# Side-chain swaps in a nanobody against a bacterial plasmid stabilization system protein

Our target, a bacterial plasmid stabilization system protein: MVLMVSYTLLIKKQAKKALQSVPQPDKTRITEKIVLLGKNPDDTSLDIKKLKGEPYFRLRVGSWRIIFDRDDQVKIVSIEKIKPRGGAYK

Our starting nanobody: EVQLVESGGGLVQPGGSLRLSCTTSTSIVFFKAMGWYRQAPGKQRELVASITILGDTNYADSMKGRFTISRDNARNTVFLEMNNLTTEDTAVYYCNAKDLFPAVEKDDYWGQGTQVTVSS

This is the structural model for those sequences.
Amino acid sequence: MVLMVSYTLLIKKQAKKALQSVPQPDKTRITEKIVLLGKNPDDTSLDIKKLKGEPYFRLRVGSWRIIFDRDDQVKIVSIEKIKPRGGAYK
Amino acid sequence: EVQLVESGGGLVQPGGSLRLSCTTSTSIVFFKAMGWYRQAPGKQRELVASITILGDTNYADSMKGRFTISRDNARNTVFLEMNNLTTEDTAVYYCNAKDLFPAVEKDDYWGQGTQVTVSS
């Protein structure tokens, strides 16, 4: 029998501040996906890619990108940055 | 500083109904769960109902069918609708919120409580 073990969620200070600034309903949508990420970071319903050349992953939620790290030995997901998709707005 | 403020308590006759509200000073989406606990004189604080950010609810067995917990993210508020009240429901009701991102020193918050008294 294989038991599913949820990951502990951590958030960097700047990412928490960014999330606090996200308008509703996107704030709720992002947070719901982060919760699902902590329950199972391999959940195929989540739009996740590994970032090339970096030890981080990107979760996409609508127009937002959530940059995170995962440590499978200690079962931790750390939210590193939250920023809009396409980052280079004019 | 997170602050939780309960309202809606009071005196009600047996069989009556009350709606409790708990409003937070921050967005409730930062809590993985919010809930209601109660404490009658001489008894330990006990869970009444809880609700997660995903909408999953949990009720103590004795409250099932009589009480309903709900949340409104836009208003930063969690509600407890209490129906068919009996004298055994008399207690101070406390709002609780559990942080989505735990900290070493503190990972939940409590309100000051609101008195519910069920009496003829």

The site combined a helical face of the target, from Lys16 to Leu36, with a strand around Leu9. All three nanobody CDR loops reached it. Nothing was measured in the lab: every structure and outcome was a computer prediction.

We numbered residues sequentially, without an antibody scheme. Each design was compared with the baseline, the best nanobody so far, and swapped residues always belonged to the nanobody.

## Phe30Ile/Leu54Ala/Leu100Val

We began with one swap per loop. Phe30 lay against target Lys16, Leu19 and Gln20, Leu54 against target Glu32 and Val35, and Leu100 against target Leu9 and Val35. Together, the swaps were expected to lower affinity sharply. No reliable pose emerged, perhaps because three contacting side chains shrank at once.

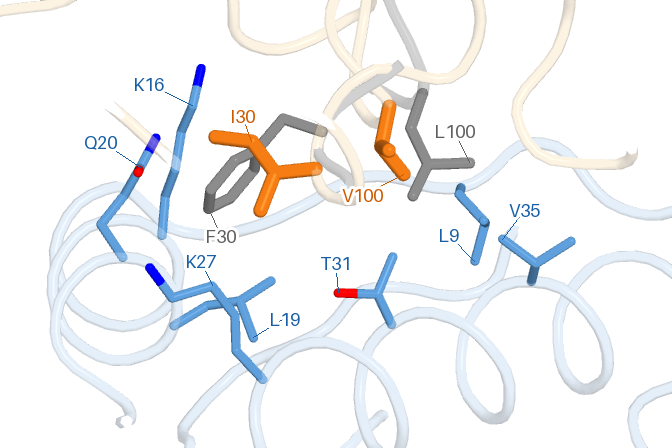
Phe30Ile and Leu100Val near target Leu9, Leu19 and Val35, with old side chains gray, new ones orange and target residues blue. Dashes in these pictures mark polar contacts in a single prediction; some don't hold up in repeat predictions, and the text doesn't count them.

## Ile53Leu/Leu54Gln/Leu100His

Ile53 touched target Thr31 and Val35, which it shared with Leu54 and Leu100. Applied to the baseline, these swaps strongly disfavored predicted binding. The placement became uncertain; polar groups plausibly suited the greasy surroundings of target Val35 poorly.

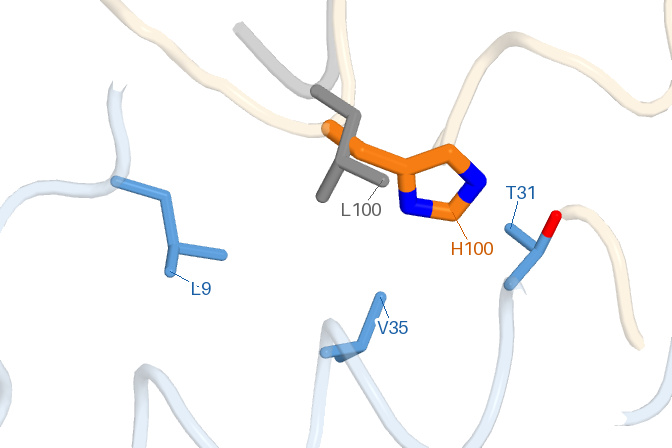
Leu100His beside target Leu9, Thr31 and Val35.

## Ser27Met/Val29Ile/Phe30Trp/Asp56Tyr

Ser27 grazed target Lys27, Val29 met target Lys27, Thr28 and Thr31, Phe30 held its helical patch, and Asp56 had no lasting partner. In this model, the swaps left the nanobody much worse at binding. All four added bulk, but without a trustworthy pose, crowding remained a guess.

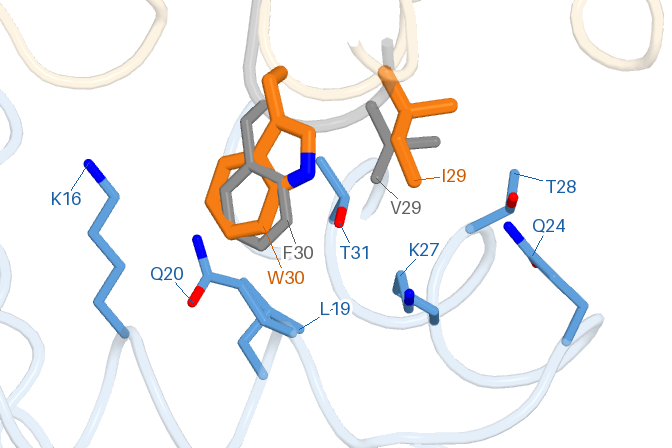
Val29Ile and Phe30Trp near target Leu19, Gln20, Lys27 and Thr31.

## Val29Ala/Lys98Gly/Ala103Leu/Glu105Asp

Of these four, only Val29 steadily touched the target, around Thr28. Under the swaps, computed affinity fell steeply. No dependable complex formed. Glycine may have loosened CDR3, though no single swap could be blamed.

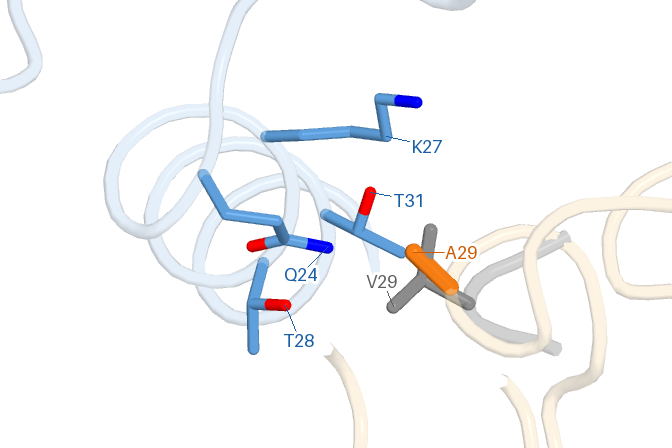
Val29Ala beside target Lys27, Thr28 and Thr31.

## Asp56Gln/Phe101Ile/Pro102Leu

Phe101 rested on target Leu9, Leu10, Ile11 and Ile34, Pro102 brushed the target's strand, and Asp56 was free. Here the swaps greatly lowered predicted binding. The pose was unresolved, possibly because isoleucine could not cover that hydrophobic patch as a ring did.

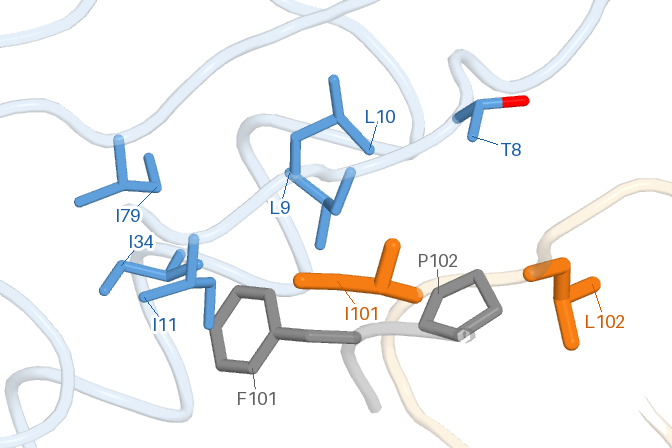
Phe101Ile and Pro102Leu near target Leu9, Leu10, Ile11 and Ile34.

## Leu100Tyr/Phe101Ile/Pro102Ser

These three consecutive CDR3 residues all lay near target Leu9. Replacing them was expected to weaken affinity severely. The model found no convincing arrangement, suggesting that a ring at 100 might not compensate for losing one at 101.

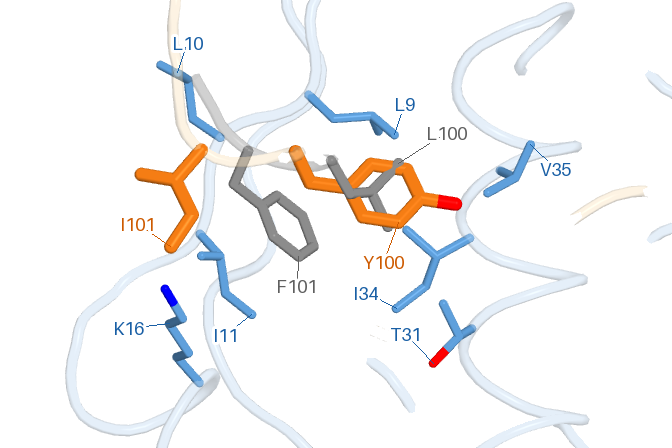
Leu100Tyr and Phe101Ile, with the variant laid onto the earlier pose, near target Leu9, Ile11 and Val35.

## Phe30Tyr/Leu100Asp/Pro102Ser

Phe30 leaned on target Leu19, Leu100 bridged target Leu9 and Val35, and Pro102 skimmed the strand. On the baseline, this trio heavily disfavored modelled binding. Docking was unreliable, and the cost of burying aspartate between hydrophobic residues offered one explanation.

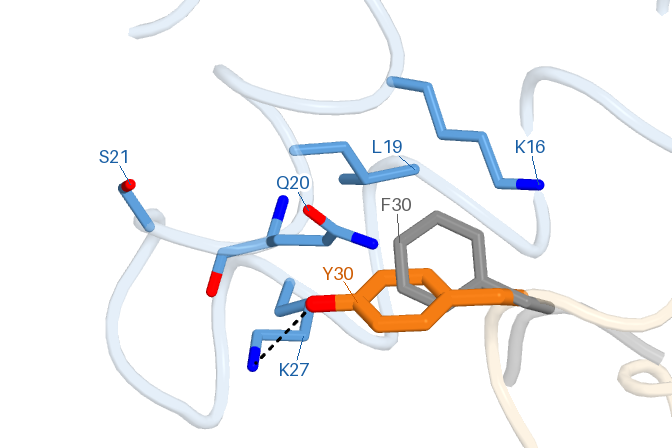
Phe30Tyr near target Lys16, Leu19 and Gln20.

## Asp56Tyr/Leu100Val/Phe101Ala

Asp56 lacked a partner, while Leu100 and Phe101 shared target Leu9. In the model, the swapped nanobody appeared far worse at binding. It had no credible pose, probably reflecting how much hydrophobic surface CDR3 had lost.

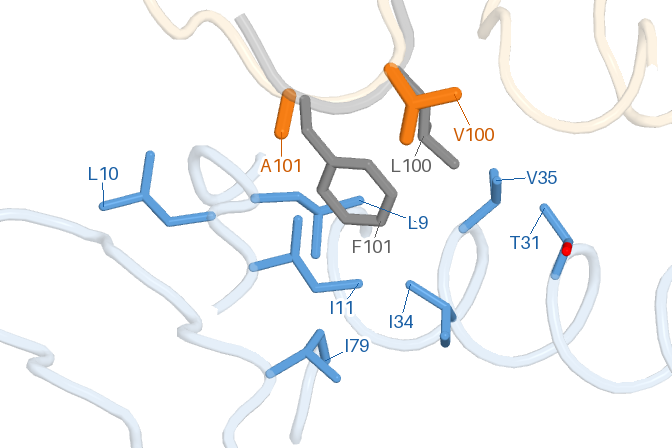
Leu100Val and Phe101Ala, with the variant laid onto the earlier pose, near target Leu9, Ile34 and Val35.

## Phe30Asn/Leu54Pro/Phe101Leu

The original residues touched target Leu19, Val35 and Ile11, respectively, among others. With these swaps, predicted affinity dropped a long way. The complex was ill defined; removing two rings while constraining CDR2 may have been too much.

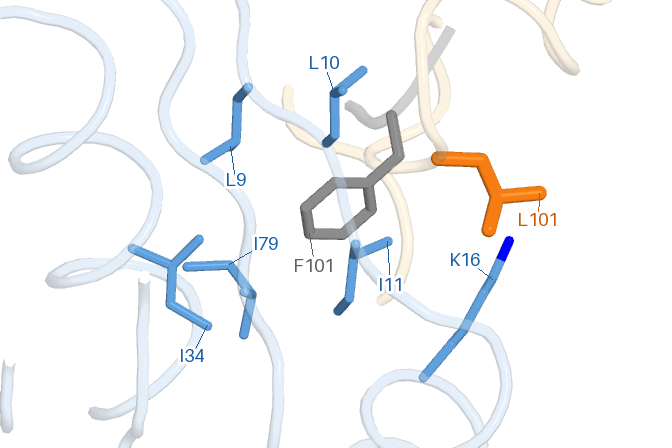
Phe101Leu near target Leu9, Leu10, Ile11 and Ile34.

## Ile53Phe/Lys98Gln/Pro102Val

Ile53 sat on target Thr31 and Val35, Lys98 made no steady contact, and Pro102 only grazed target residues 8 to 10. Here the swaps raised predicted binding, and this design became the baseline.

Phe53 extended its reach to target Thr28 and Glu32, while Gln98 stayed unengaged. Val102 settled against target Thr8 and Leu10 and formed a backbone-to-backbone hydrogen bond with target Leu9. Unlike proline, valine has a backbone NH to donate, and it favors strand geometry. Either improved contact could have contributed.

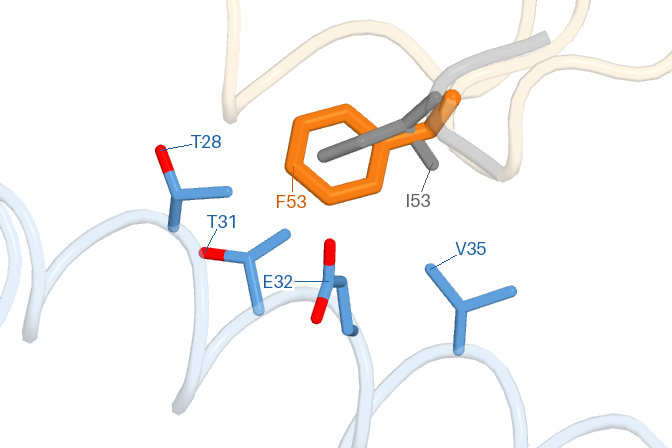
Ile53Phe beside target Thr28, Thr31, Glu32 and Val35.

## Lys32Leu/Ala33Val/Asp56Glu

None of these three had a steady target partner. The swaps were expected to raise affinity, and all were carried forward.

Leu32 now touched target Val35, and the longer Glu56 formed a salt bridge with target Lys39; both plausibly helped. Val33 remained unengaged. The pose shifted too: the nanobody's Ile28 backbone hydrogen-bonded to target Gln20, Phe30 gained target Lys27, and Phe101 traded target Leu10 for Leu19. The nanobody's Val29 lost its contacts.

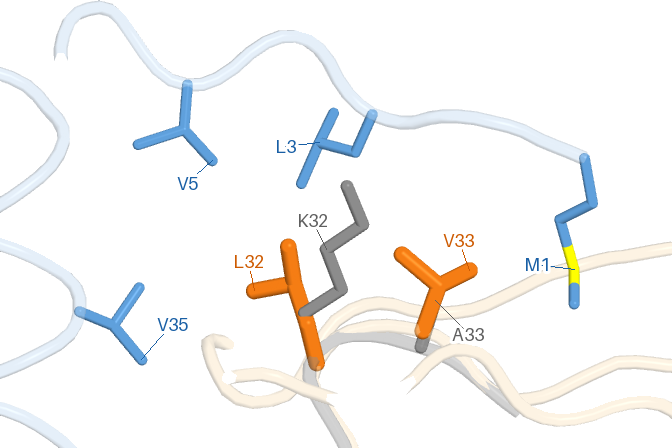
Lys32Leu and Ala33Val near target Leu3, Val5 and Val35.

## Leu32Val/Phe53Leu/Leu54Met/Asn96Asp

Leu32, Phe53 and Leu54 all converged on target Val35, while Asn96 made no contact. Applied to the baseline, the swaps strongly disfavored computed binding.

Val32 disengaged, Leu53 kept only target Thr31, Met54 kept only target Glu32, and Asp96 found no partner. The pose moved, breaking the Glu56 salt bridge. New CDR1 contacts apparently could not offset the lost packing around target Val35.

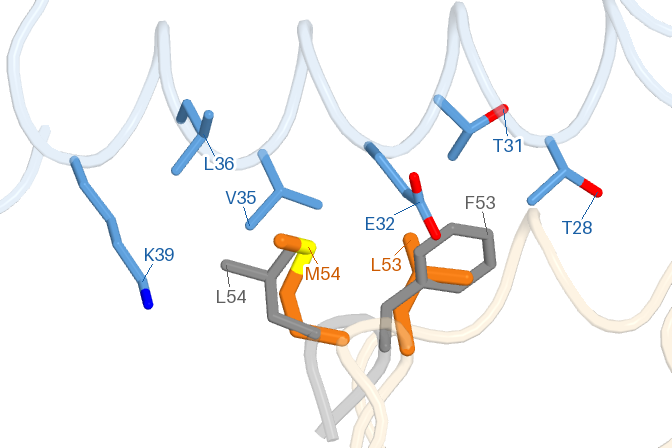
Phe53Leu and Leu54Met near target Thr31, Glu32 and Val35.

## Val29Ala/Asp99Pro/Glu105Asp/Asp108Glu

In the current baseline, none of these four steadily touched the target. In this model, the swaps left the nanobody better at binding, giving us a new baseline.

Ala29 nestled against target Lys27 and Thr31. The nanobody's framework Asn73 hydrogen-bonded to target Thr28, and Phe101 regained target Leu10. Ile28 lost its hydrogen bond, Phe30 lost target Lys27, and Phe53 lost target Val35. The three CDR3 swaps made no contacts, though proline may have stiffened the loop. Val29Ala and Glu105Asp had both appeared in a much poorer design, so accompanying swaps evidently mattered.

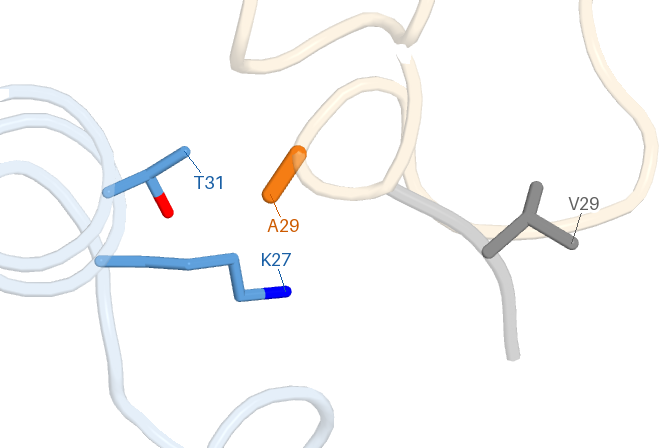
Val29Ala beside target Lys27 and Thr31, with the old binder laid onto the new pose.

## Leu32Lys/Phe53Leu/Asn58Asp/Val102Thr

Leu32 touched target Val35, Phe53 covered target Thr28, Thr31 and Glu32, Asn58 grazed target Met1, and Val102 paired with the strand. Under these swaps, predicted affinity moved downward, so we kept the baseline.

Lys32 and Asp58 had no partners, and Leu53 exchanged target Thr28 for Val35. Thr102 kept the backbone bond but lost target Thr8. Asn73 also lost its hydrogen bond. These losses presumably outweighed some added packing elsewhere.

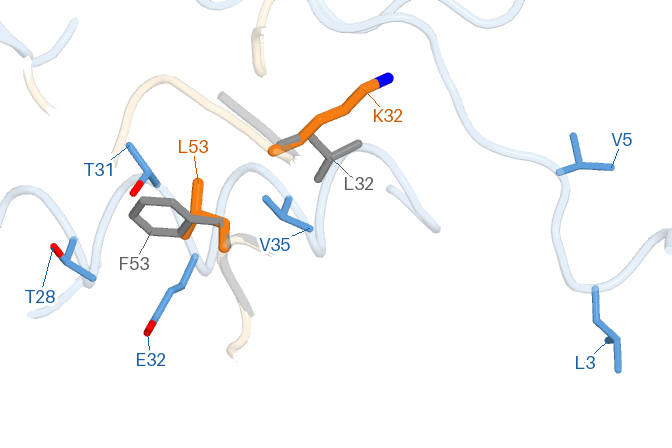
Phe53Leu and Leu32Lys near target Thr28, Thr31, Glu32 and Val35.

## Phe30Ser/Phe53Ile/Phe101Tyr

Phe30 and Phe53 lay on the target's helical face, and Phe101 spanned target Leu9, Leu10, Ile11, Leu19 and Ile34. Here the swaps lowered modelled binding drastically. No pose was dependable. Two rings were gone, and the third perhaps carried a hydroxyl into hydrophobic surroundings.

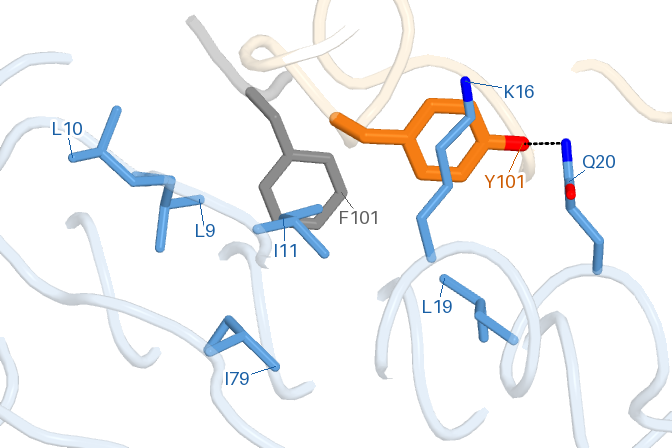
Phe101Tyr near target Leu9, Ile11 and Leu19.

## Phe30Asp/Leu32Ser/Phe53Pro/Asn58Asp

Phe30, Leu32 and Phe53 contacted the target's helical face, while Asn58 skimmed target Met1. These swaps were expected to cut affinity sharply. Asp30, Ser32 and Asp58 touched nothing steadily, and Pro53 reached only target Val35. Small or polar side chains seemingly left that face uncovered.

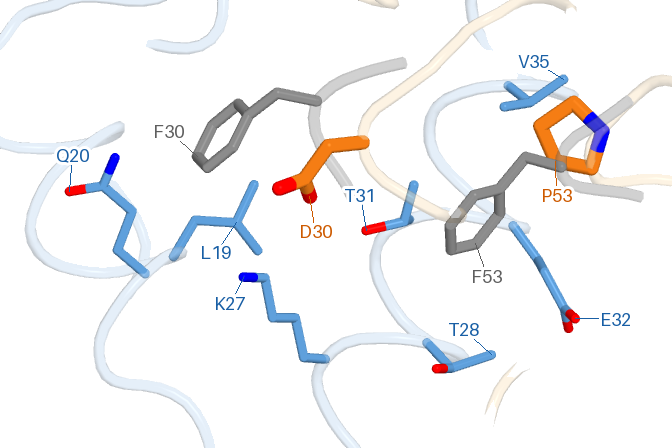
Phe53Pro and Phe30Asp near target Leu19, Gln20, Thr31 and Val35.

## Leu32Ala/Ser50Asn/Phe53Tyr/Leu54Ile

Leu32 and Leu54 shared target Val35, Phe53 lay over target Thr31 and its neighbors, and Ser50 had no partner. On the baseline, the swaps strongly disfavored predicted binding.

Ala32 lost its contact and Asn50 made none. Yet Tyr53 kept its partners and added target Val35, while Ile54 retained target Glu32 and Val35. The contacts did not readily explain so large a fall.

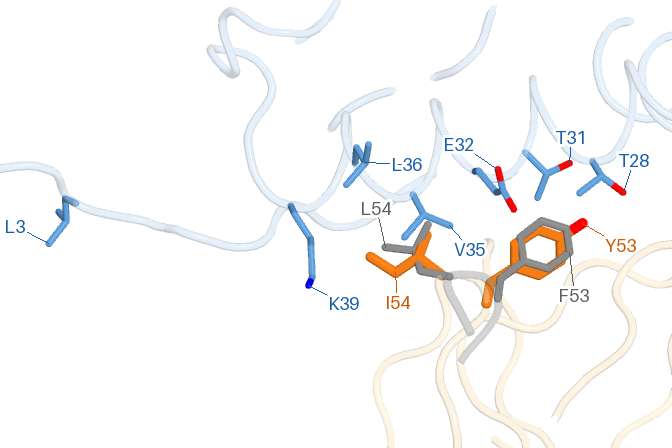
Phe53Tyr and Leu54Ile near target Thr28, Thr31, Glu32 and Val35.

## The resulting nanobody and its interface

The best design overall: EVQLVESGGGLVQPGGSLRLSCTTSTSIAFFLVMGWYRQAPGKQRELVASITFLGETNYADSMKGRFTISRDNARNTVFLEMNNLTTEDTAVYYCNAQPLFVAVDKDEYWGQGTQVTVSS

It carried Val29Ala/Lys32Leu/Ala33Val/Ile53Phe/Asp56Glu/Lys98Gln/Asp99Pro/Pro102Val/Glu105Asp/Asp108Glu. Its modelled interface was confident, and it was predicted to bind far better than the start.

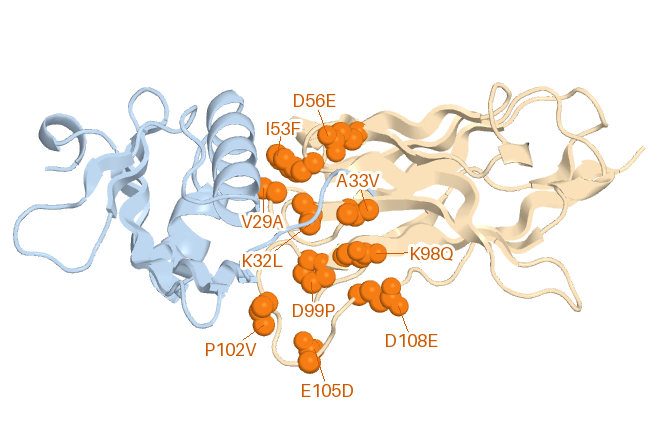
The whole final complex, with the target pale blue, the binder pale orange and side chains that differed from the start as orange spheres.

So what did this target want? Because swaps always came in groups, each preference was an inference. On the strand side, the predictions favored Leu100 between target Leu9 and Val35, Phe101 on the hydrophobic patch around target Ile11, and a strand-friendly Val102 bonding to the backbone of target Leu9.

On the helical face, they favored Phe30 against target Leu19, Phe53 over target Thr31, and leucines at 32 and 54 around target Val35. A small Ala29 fitted the final pose, Thr52 touched target Leu3, and Asn73 supplied a hydrogen bond to target Thr28.

The predictions argued against shrinking the large hydrophobic contacts or making them polar or charged. Every design that replaced Phe30, Leu54, Leu100 or Phe101 fared far worse, even with similar side chains. The predicted gains came from keeping those four and building contacts around them.